Editing an antibody against a bacterial thioredoxin-like protein

The target is a bacterial thioredoxin-like fold domain-containing protein: MKILVFSKKDISVIEENYLKDFYDTLQRDNYEVVPVDTEEVDGIAKAEIYDIYSTPSVVVTTNDGTFIQGWKGEIPPLSEVKYYLLT

The starting antibody Fv has a heavy chain (HC) and a light chain (LC), each numbered sequentially: VH: QVQLQQSGPGLVKPSQTLSLTCGISGDSVSKLFVRWNWLRQSPSRGLEWLGRTLYQVGWKNDYAVSMKSRITINPDTSRNQFSLQLNSVTPEDTAVYYCAREYQSPDEVYIGGMDVWGRGTLVTVSS VL: QSVLTQPPSASGTPGQRVTISCSGSSSNIGSFLVNWYQQVPGKPPKLLIYYNSKRASGVSDRFSGSKSGTSASLAISGLQSEDEADYYCEAADSNRPGRVFGGGTKLTVL

Backbone model:
Amino acid sequence: MKILVFSKKDISVIEENYLKDFYDTLQRDNYEVVPVDTEEVDGIAKAEIYDIYSTPSVVVTTNDGTFIQGWKGEIPPLSEVKYYLLT
Amino acid sequence: QVQLQQSGPGLVKPSQTLSLTCGISGDSVSKLFVRWNWLRQSPSRGLEWLGRTLYQVGWKNDYAVSMKSRITINPDTSRNQFSLQLNSVTPEDTAVYYCAREYQSPDEVYIGGMDVWGRGTLVTVSS
Amino acid sequence: QSVLTQPPSASGTPGQRVTISCSGSSSNIGSFLVNWYQQVPGKPPKLLIYYNSKRASGVSDRFSGSKSGTSASLAISGLQSEDEADYYCEAADSNRPGRVFGGGTKLTVL
């Protein structure tokens, strides 16, 4: 399972701190968290693949990139994300 | 090599349903990271995206806002095809209709945009 | 009315360089990748450029694409008679599902 986190470089201090806590907690629990910069070509391509039109956003995928669940325009509570990380 | 074969009637009466089919060879309608699109082209509106179907943990459809009340796109895995139905047509729906494959993988050989197109089907809506 | 704005026509002589512009907004070209299509009369569109600037398989390196801000450009160097076609730009848009297109540019080779 992978957790894609879509964001821009230029985000508010509140969003930045929340994303940092989100990353730190999931990585500490040994989940694969993939930051996706939507200002770079490869990041925009991923946003288009998963129909991400706003940031921040979170997508849970299988290891081969198949969509499982997404939260568009928001960072969900960690408990909601962890529900979909059963492998 | 992927190829798309379009079929369906070229003449439809106003208020009836336009129905087209796009057969797929060399690929699967349920292939991962592929979107199967319908488009149309007319002198007055140019090239216009109508909708798409794709398989990700089940079938998902997206439709143009202007078409959403009248359009249905159906995949058919047993026949390896996808169809377009447009209800309540008017002469303004007269166009060449295209199906197109859009393949966009996150991991490896990446091709963006609509890389394979059907030949097009002229559909005339007239009494 | 197309969402993306292209000049309706462009022209050049063999061997010259021609550019075709595509003007959008922050909701489409400003946020998403631009693709370009070539359409020879009587044929379906053919993918030419994707990801702003990458050439599709089999496309000559005389074709190049670029994007800056909310605008994109297709350039054709060493113009040839077979380049005479319609050219369309396309991108995603955050305000609507699917793809938005330019109105097309008819290129004439004089």
């Amino acid at each position: 399972m992978k957790i894609l986190v879509f964001s821009k470089k230029d985000i508010s201090v509140i969003e930045e701190n929340y994303l940092k806590d989100f990353y730190d907690t999931l990585q500490r629990d040994n989940y694969e968290v993939v930051p996706v910069d939507t200002e770079e070509v490869d990041g925009i391509a991923k946003a288009e693949i998963y129909d991400i039109y706003s940031t921040p956003s979170v997508v849970v995928t299988t290891n081969d990139g198949t969509f499982i669940q997404g939260w568009k325009g928001e960072i969900p509570p960690l408990s909601e994300v962890k529900y979909y990380l059963l492998t | 090599q992927v190829q798309l074969q379009q079929s369906g009637p070229g003449l439809v009466k106003p208020s009836q349903t336009l129905s087209l089919t796009c057969g797929i060879s060399g690929d699967s309608v349920s292939k991962l990271f592929v979107r199967w699109n319908w488009l149309r082209q007319s002198p007055s509106r140019g090239l216009e995206w109508l909708g798409r179907t794709l398989y990700q943990v089940g079938w998902k459809n997206d439709y143009a806002v202007s078409m959403k009340s009248r359009i249905t796109i159906n995949p058919d895995t047993s026949r390896n095809q996808f169809s377009l139905q447009l209800n309540s047509v008017t002469p303004e729906d007269t166009a060449v209709y295209y199906c197109a494959r859009e393949y966009q993988s996150p991991d490896e050989v990446y091709i963006g945009g609509m890389d394979v197109w059907g030949r097009g089907t002229l559909v005339t809506v007239s009494s | 009315q197309s969402v993306l704005t292209q000049p309706p026509s462009a022209s050049g002589t063999p061997g010259q360089r021609v550019t075709i512009s595509c003007s959008g907004s922050s909701s489409n070209i400003g946020s998403f990748l631009v693709n370009w299509y070539q359409q020879v009369p009587g044929k379906p569109p053919k993918l030419l450029i994707y990801y702003n600037s990458k050439r599709a398989s089999g496309v000559s390196d005389r074709f190049s694409g670029s994007k800056s801000g909310t605008s994109a450009s297709l350039a054709i160097s060493g113009l040839q008679s077979e380049d005479e076609a319609d050219y369309y730009c396309e991108a995603a848009d955050s305000n609507r599902p699917g793809r938005v297109f330019g109105g097309g540019t008819k290129l004439t080779v004089l």

All structures and binding changes here are computed predictions, not laboratory measurements.

Step 1 applies HC p.Arg35Ile + HC p.Ser105Asp + LC p.Asp93Lys, which is predicted to greatly weaken association relative to the starting design. HC Arg35, in CDR-H1, forms a salt bridge with target Asp51 and hydrogen-bonds to the backbone of target Glu48 and Ile49. Isoleucine can do neither. That is a plausible cause, but the other edits also change charges at the rim, and the variant has no reliable pose. The starting design remains the current lead.

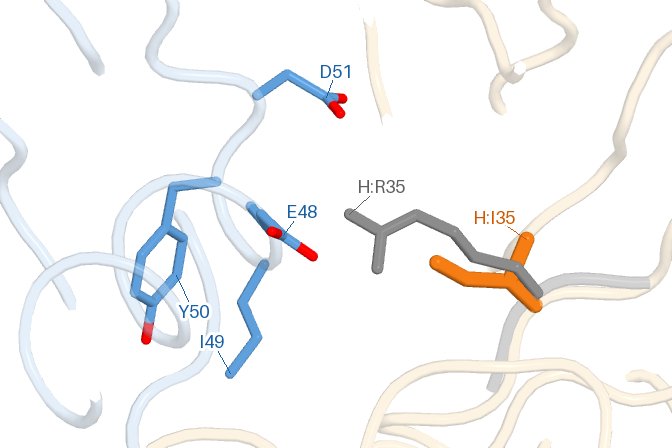
HC p.Arg35Ile overlaid on the earlier pose near target Glu48, Ile49 and Asp51, with the old side chain gray, the new one orange and target residues blue. Throughout, dashed lines are the polar contacts of just the one model drawn; the description keeps to bonds found in a majority of the models.

In step 2, LC p.Leu33Phe makes the antibody a much poorer predicted binder than the current lead. This CDR-L1 leucine nestles against target helix residues Val41, Ile44, Ala45 and Glu48, and its backbone hydrogen-bonds to Glu48. Phenylalanine is also hydrophobic, but its rigid ring may not fit here. No trustworthy pose emerges, and leucine stays.

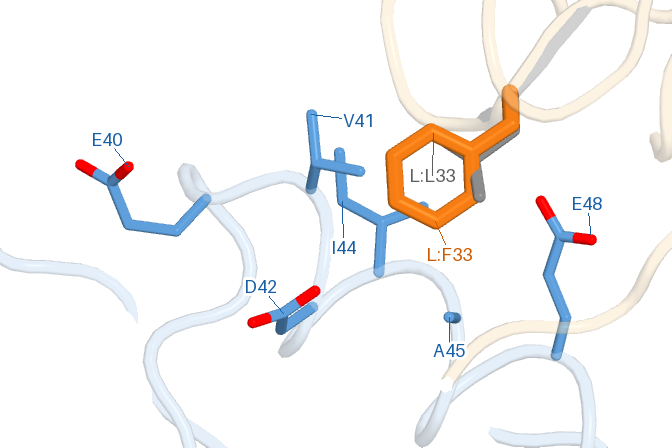
LC p.Leu33Phe overlaid on the earlier pose beside target Val41, Ile44, Ala45 and Glu48.

The step 3 variant, HC p.Phe33Tyr + HC p.Gln56Tyr + LC p.Pro97Tyr, is dropped, with far worse predicted binding. HC Phe33 rests on target Ile49 and Gly65, while HC Gln56 and LC Pro97 only graze the target. The tyrosines may crowd the interface, but without a dependable pose or separate tests, none can be singled out.

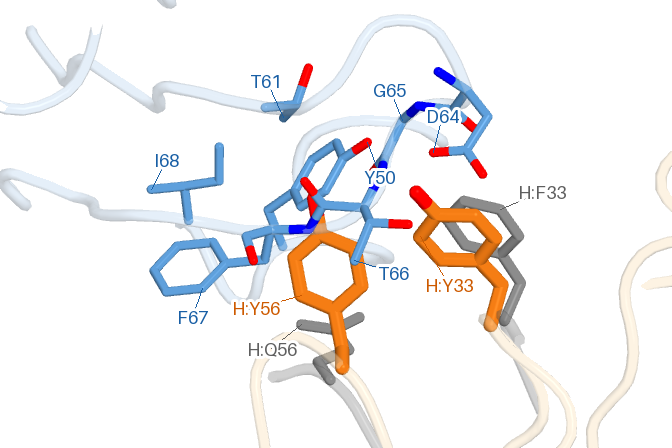
HC p.Phe33Tyr + HC p.Gln56Tyr overlaid on the earlier pose near target Gly65, Thr66 and Phe67.

What HC p.Leu32Tyr does to predicted binding in step 4 is weaken it. The CDR-H1 leucine lightly brushes target loop residues Asp64 and Thr66. A large aromatic ring may be awkward beside this polar loop, although the variant's placement is too uncertain to tell. The edit is discarded.

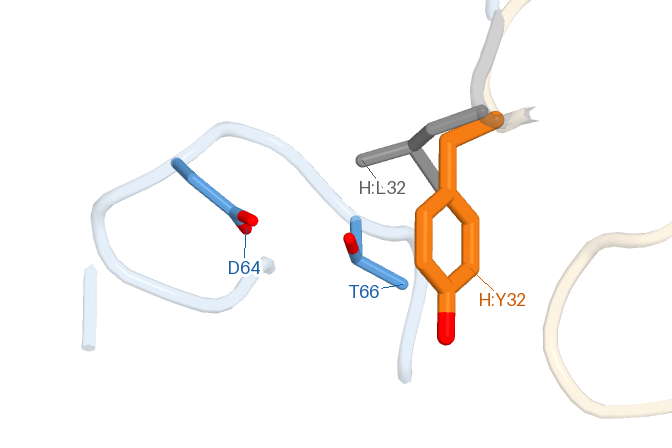
HC p.Leu32Tyr beside target Asp64 and Thr66.

Step 5, HC p.Arg35Lys, is probably a better binder by prediction and becomes the current lead. Lysine preserves the salt bridge to target Asp51 and the hydrogen bond to the Glu48 backbone, though the bond to Ile49 is absent in this model. Elsewhere, HC Val57 comes to rest against target Phe67. Unlike isoleucine, lysine keeps the positive charge, and its smaller tip may let neighbouring loops settle closer.

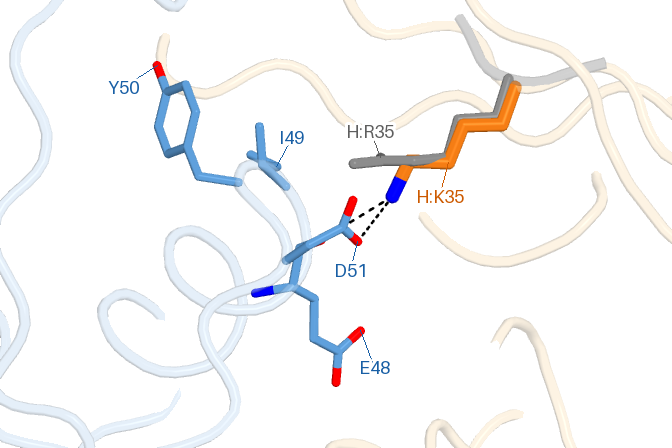
HC p.Arg35Lys with target Glu48, Ile49, Tyr50 and Asp51.

Step 6 introduces HC p.Pro106Glu + LC p.Ser31Thr + LC p.Arg99Lys, which sharply weakens the modelled association and is set aside. In the current lead, HC Pro106 lies against target Ile49, LC Ser31 skims Ile44, and LC Arg99 pairs with Glu48. Glutamate would put a charge beside a hydrophobic side chain, and lysine has less reach than arginine. Either could matter, but no credible pose is available to judge from.

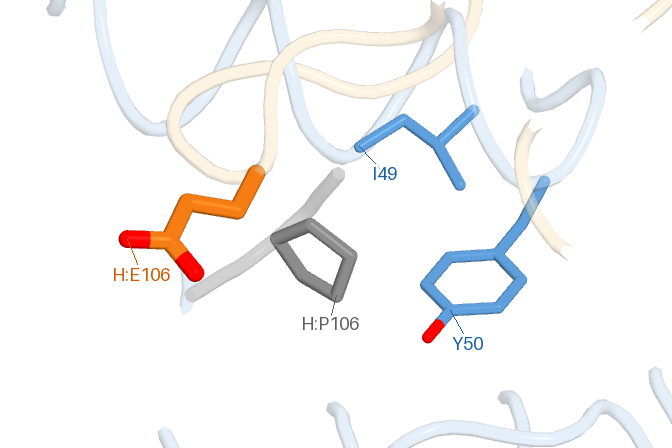
HC p.Pro106Glu overlaid on the earlier pose near target Ile49 and Tyr50.

In step 7, HC p.Phe33Asn gives a poorer predicted binder than the current lead. Where the ring presses on target Ile49 and Gly65, asparagine makes only glancing contact. HC Tyr110 gains packing with target Lys46, but HC Gln104 loses its hydrogen bond to Glu48, and LC Tyr51 and Ser94 lose their packing on Val41 and Tyr53. The ring seems to help seat both chains, and it is retained.

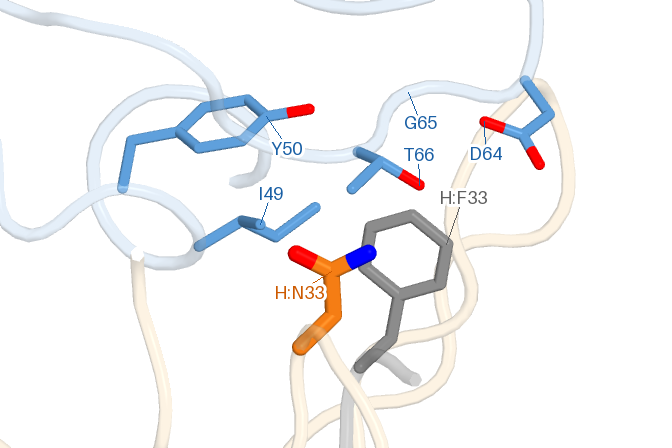
HC p.Phe33Asn with target Ile49, Tyr50 and Gly65.

The step 8 variant, HC p.Gln104Val, is dropped because it is expected to bind far worse. This CDR-H3 glutamine hydrogen-bonds to target Glu48 and leans on Ile49. Valine is short, branched near the backbone and without a polar tip, so it may lack the reach and shape needed here. With no settled pose, that remains an inference.

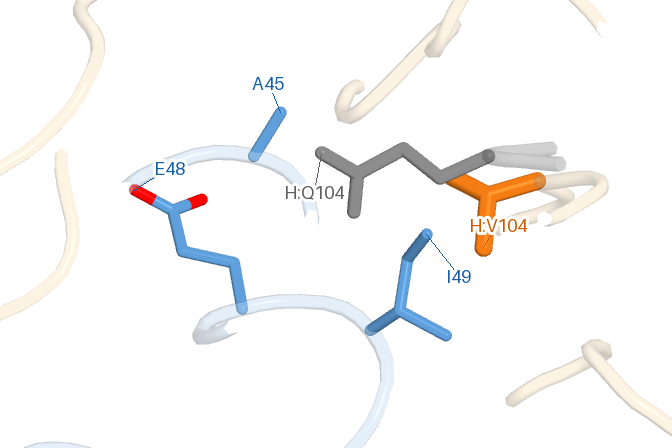
HC p.Gln104Val near target Ala45, Glu48 and Ile49.

What HC p.Arg52Ser + HC p.Tyr110Leu + LC p.Arg99His does in step 9 is weaken predicted binding severely. HC Arg52 and LC Arg99 form salt bridges with target Asp51 and Glu48, respectively, while HC Tyr110 has no lasting contact. Serine is neutral and histidine mostly so, making lost charge pairing a likely contributor, though the edits are not separated. The variant cannot be placed reliably and is discarded.

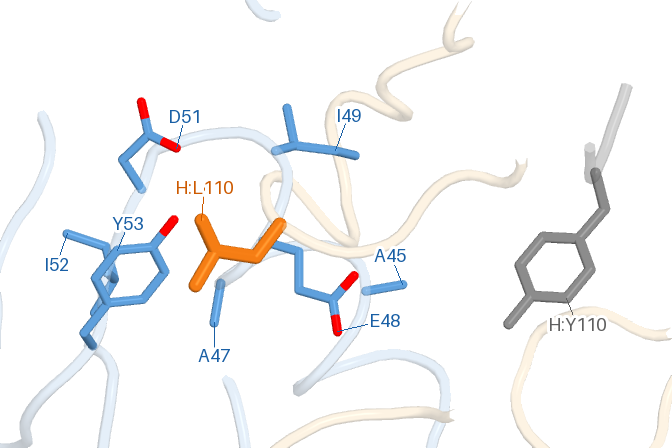
HC p.Tyr110Leu overlaid on the earlier pose near target Ala45, Glu48 and Ile49.

Step 10, HC p.Leu32Asn, probably improves binding according to the prediction, and it joins HC Lys35 in the current lead. Asparagine turns a faint contact into a hydrogen bond with target Thr66. HC Phe33 also gains packing on Thr66, while LC Tyr51 loses it on Val41. Taken with the tyrosine in step 4, this suggests that the loop prefers a compact polar partner to a bulky one.

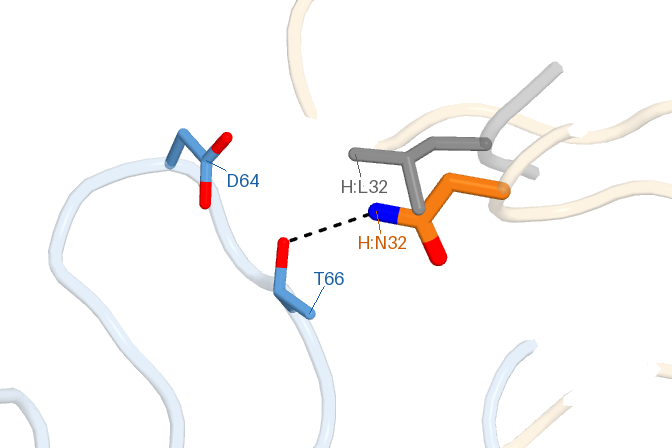
HC p.Leu32Asn beside target Asp64 and Thr66.

Step 11 applies HC p.Pro106Ser + HC p.Asp107Glu + LC p.Ala92Lys, which is predicted to weaken association greatly and is not kept. Serine removes the proline ring that covers target Ile49 and may loosen CDR-H3. However, HC Asp107 sits near target Asp64, and LC Ala92 near Glu48 and Tyr53, so their longer replacements could also interfere. The pose is too uncertain to resolve this.

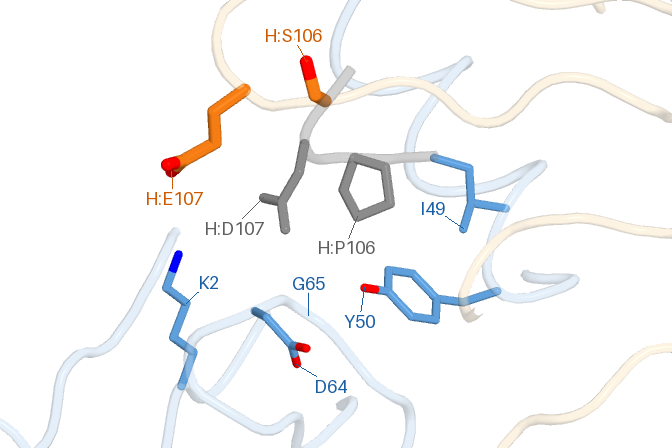
HC p.Pro106Ser + HC p.Asp107Glu near target Ile49, Tyr50 and Asp64.

In step 12, HC p.Glu108Lys makes a poorer predicted binder than the current lead. The CDR-H3 glutamate has no persistent target contact, and lysine only just reaches target Asp42. HC Lys60 also gains a salt bridge with target Asp51. These changes look favorable, so the contacts do not explain the decline. The edit is set aside.

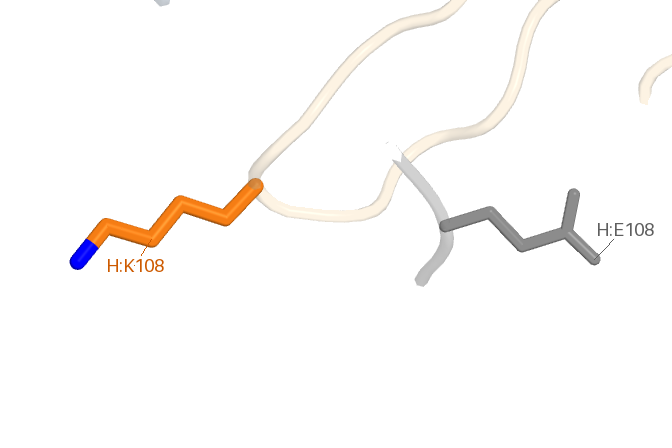
HC p.Glu108Lys, with the old binder overlaid on the new pose and no target residue close enough to draw.

The step 13 variant, LC p.Ser31Ile, is dropped for worse predicted binding. Serine and isoleucine both merely skim target Ile44, so the added hydrophobic bulk buys no packing. The contacts offer no clear reason for the loss.

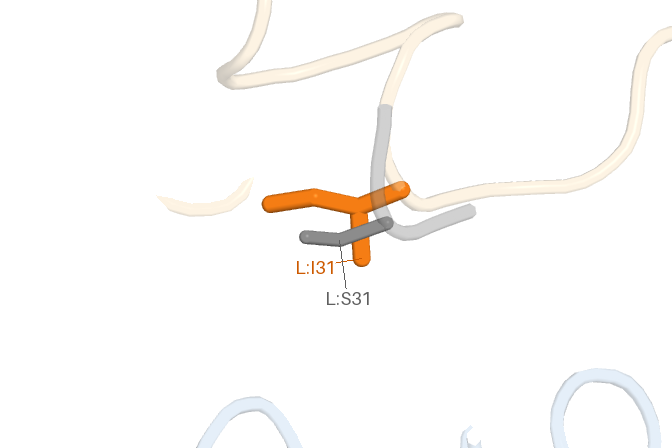
LC p.Ser31Ile, with no target residue close enough to draw.

What HC p.Arg52Lys + HC p.Tyr110Trp + LC p.Leu33His does in step 14 is weaken modelled binding by a wide margin. Yet HC Lys52 keeps the salt bridge to target Asp51, HC Trp110 gains packing on Ala45 and Ile49, and LC His33 keeps leucine's contacts while adding a hydrogen bond to the Val41 backbone. The contacts do not account for the result, although burying a polar histidine could carry a cost. More contacts need not mean a better design, and the current lead stands.

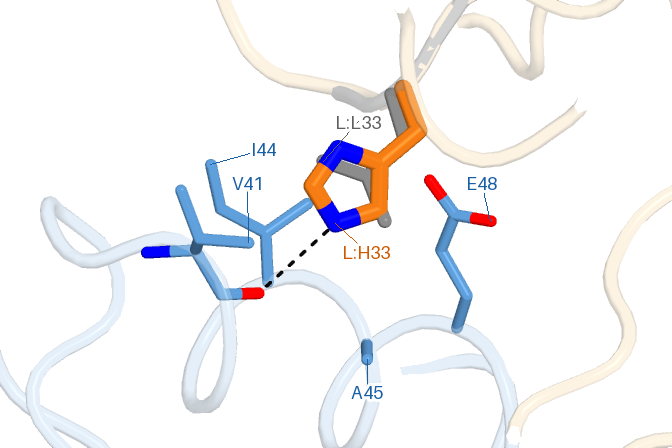
LC p.Leu33His with target Val41, Ile44, Ala45 and Glu48.

Step 15, LC p.Ser31Glu + LC p.Phe32Tyr + LC p.Leu33Phe, is probably a far worse binder by prediction, and it is discarded. These edits alter the CDR-L1 stretch facing the target helix, including LC Phe32, which lies against target Glu48 and Tyr53. No reliable pose results. LC p.Leu33Phe alone causes a large predicted loss in step 2, so little can be learned about its companions.

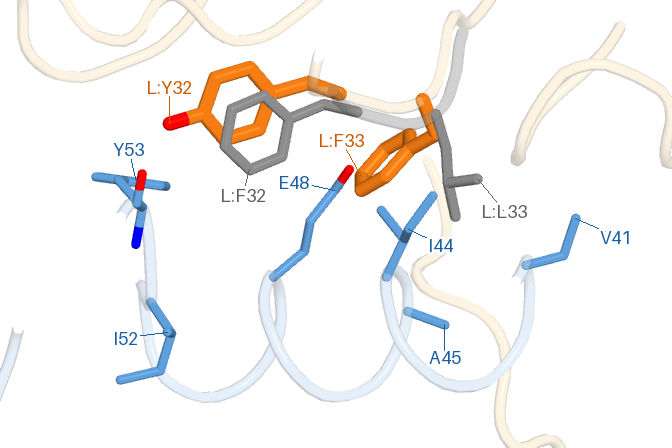
LC p.Leu33Phe + LC p.Phe32Tyr overlaid on the earlier pose near target Ile44, Ala45, Glu48 and Tyr53.

Step 16 introduces HC p.Glu102Leu + HC p.Gln104His + HC p.Glu108Lys, which strengthens the predicted association, and the whole set enters the current lead. HC Gln104 by now only packs against target Ile49, whereas histidine covers both Ala45 and Ile49. HC Lys108 forms a salt bridge with target Asp42, and HC position 102 has no stable contact before or after. Making CDR-H3 less negative may suit this acidic surface. Still, HC p.Glu108Lys alone lowers predicted binding in step 12, so the credit belongs to the combination.

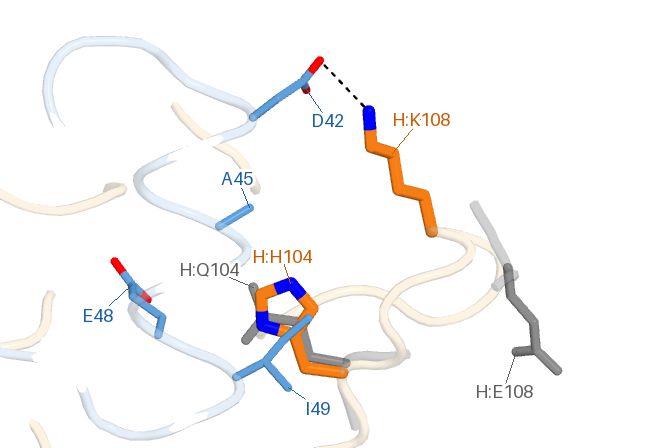
HC p.Gln104His + HC p.Glu108Lys with target Asp42, Ala45, Glu48 and Ile49.

In step 17, HC p.Lys35Tyr + HC p.Val57Ile + HC p.Ser105Phe makes a much poorer predicted binder and is not carried forward. In the current lead, HC Lys35 pairs with target Asp51 and bonds to the backbone of both Glu48 and Ile49. Tyrosine removes that charge, as isoleucine does in step 1. The other edits add bulk where HC Val57 meets target Phe67 and Ile68 and where HC Ser105 grazes Ile49. No dependable pose emerges, and the cause is not isolated.

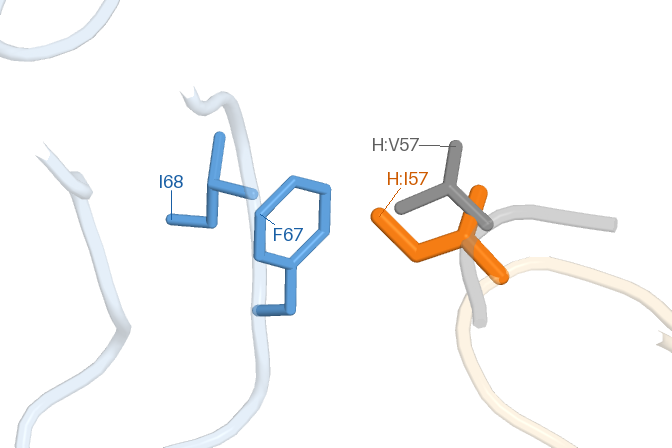
HC p.Val57Ile beside target Phe67 and Ile68.

The best design overall comes from step 16 and carries HC p.Leu32Asn + HC p.Arg35Lys + HC p.Glu102Leu + HC p.Gln104His + HC p.Glu108Lys, with LC unchanged. It has a confidently modelled interface and is predicted to bind far better than the starting design.

Its sequence is: VH: QVQLQQSGPGLVKPSQTLSLTCGISGDSVSKNFVKWNWLRQSPSRGLEWLGRTLYQVGWKNDYAVSMKSRITINPDTSRNQFSLQLNSVTPEDTAVYYCARLYHSPDKVYIGGMDVWGRGTLVTVSS VL: QSVLTQPPSASGTPGQRVTISCSGSSSNIGSFLVNWYQQVPGKPPKLLIYYNSKRASGVSDRFSGSKSGTSASLAISGLQSEDEADYYCEAADSNRPGRVFGGGTKLTVL

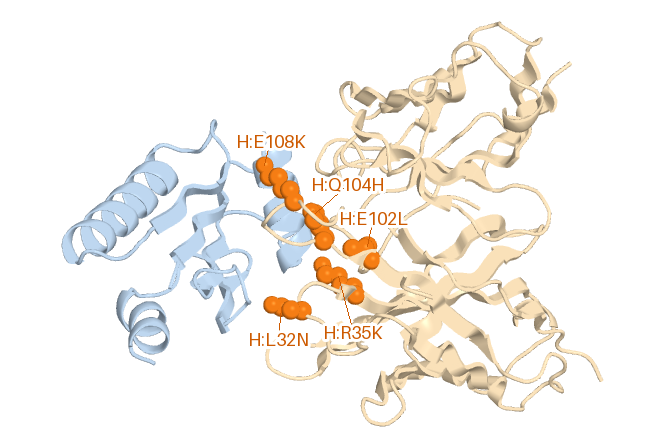
The whole final complex, with the target pale blue, the binder pale orange and the side chains that differ from the start as orange spheres.

For this target, the predictions favor positive side chains facing its acidic residues: HC Lys35 and Arg52 at Asp51, and LC Arg99 at Glu48. HC Lys108 at target Asp42 is favored only alongside HC Leu102 and His104.

They also favor closely fitted packing along the target helix, with LC Leu33 against Val41, Ile44, Ala45 and Glu48, LC Phe32 against Glu48 and Tyr53, and HC His104 and Pro106 over Ile49. At the target's neighbouring loop and strand, the preferred arrangement is small, polar HC Asn32 bonding to Thr66, aromatic HC Phe33 on Gly65 and Thr66, and HC Val57 on Phe67 and Ile68.

Single edits argue against phenylalanine at LC 33, isoleucine at LC 31, tyrosine at HC 32, asparagine at HC 33 and valine at HC 104. The predictions also discourage removing the charges facing target Asp51 and Glu48 or replacing HC Pro106, although that evidence comes only from combined edits.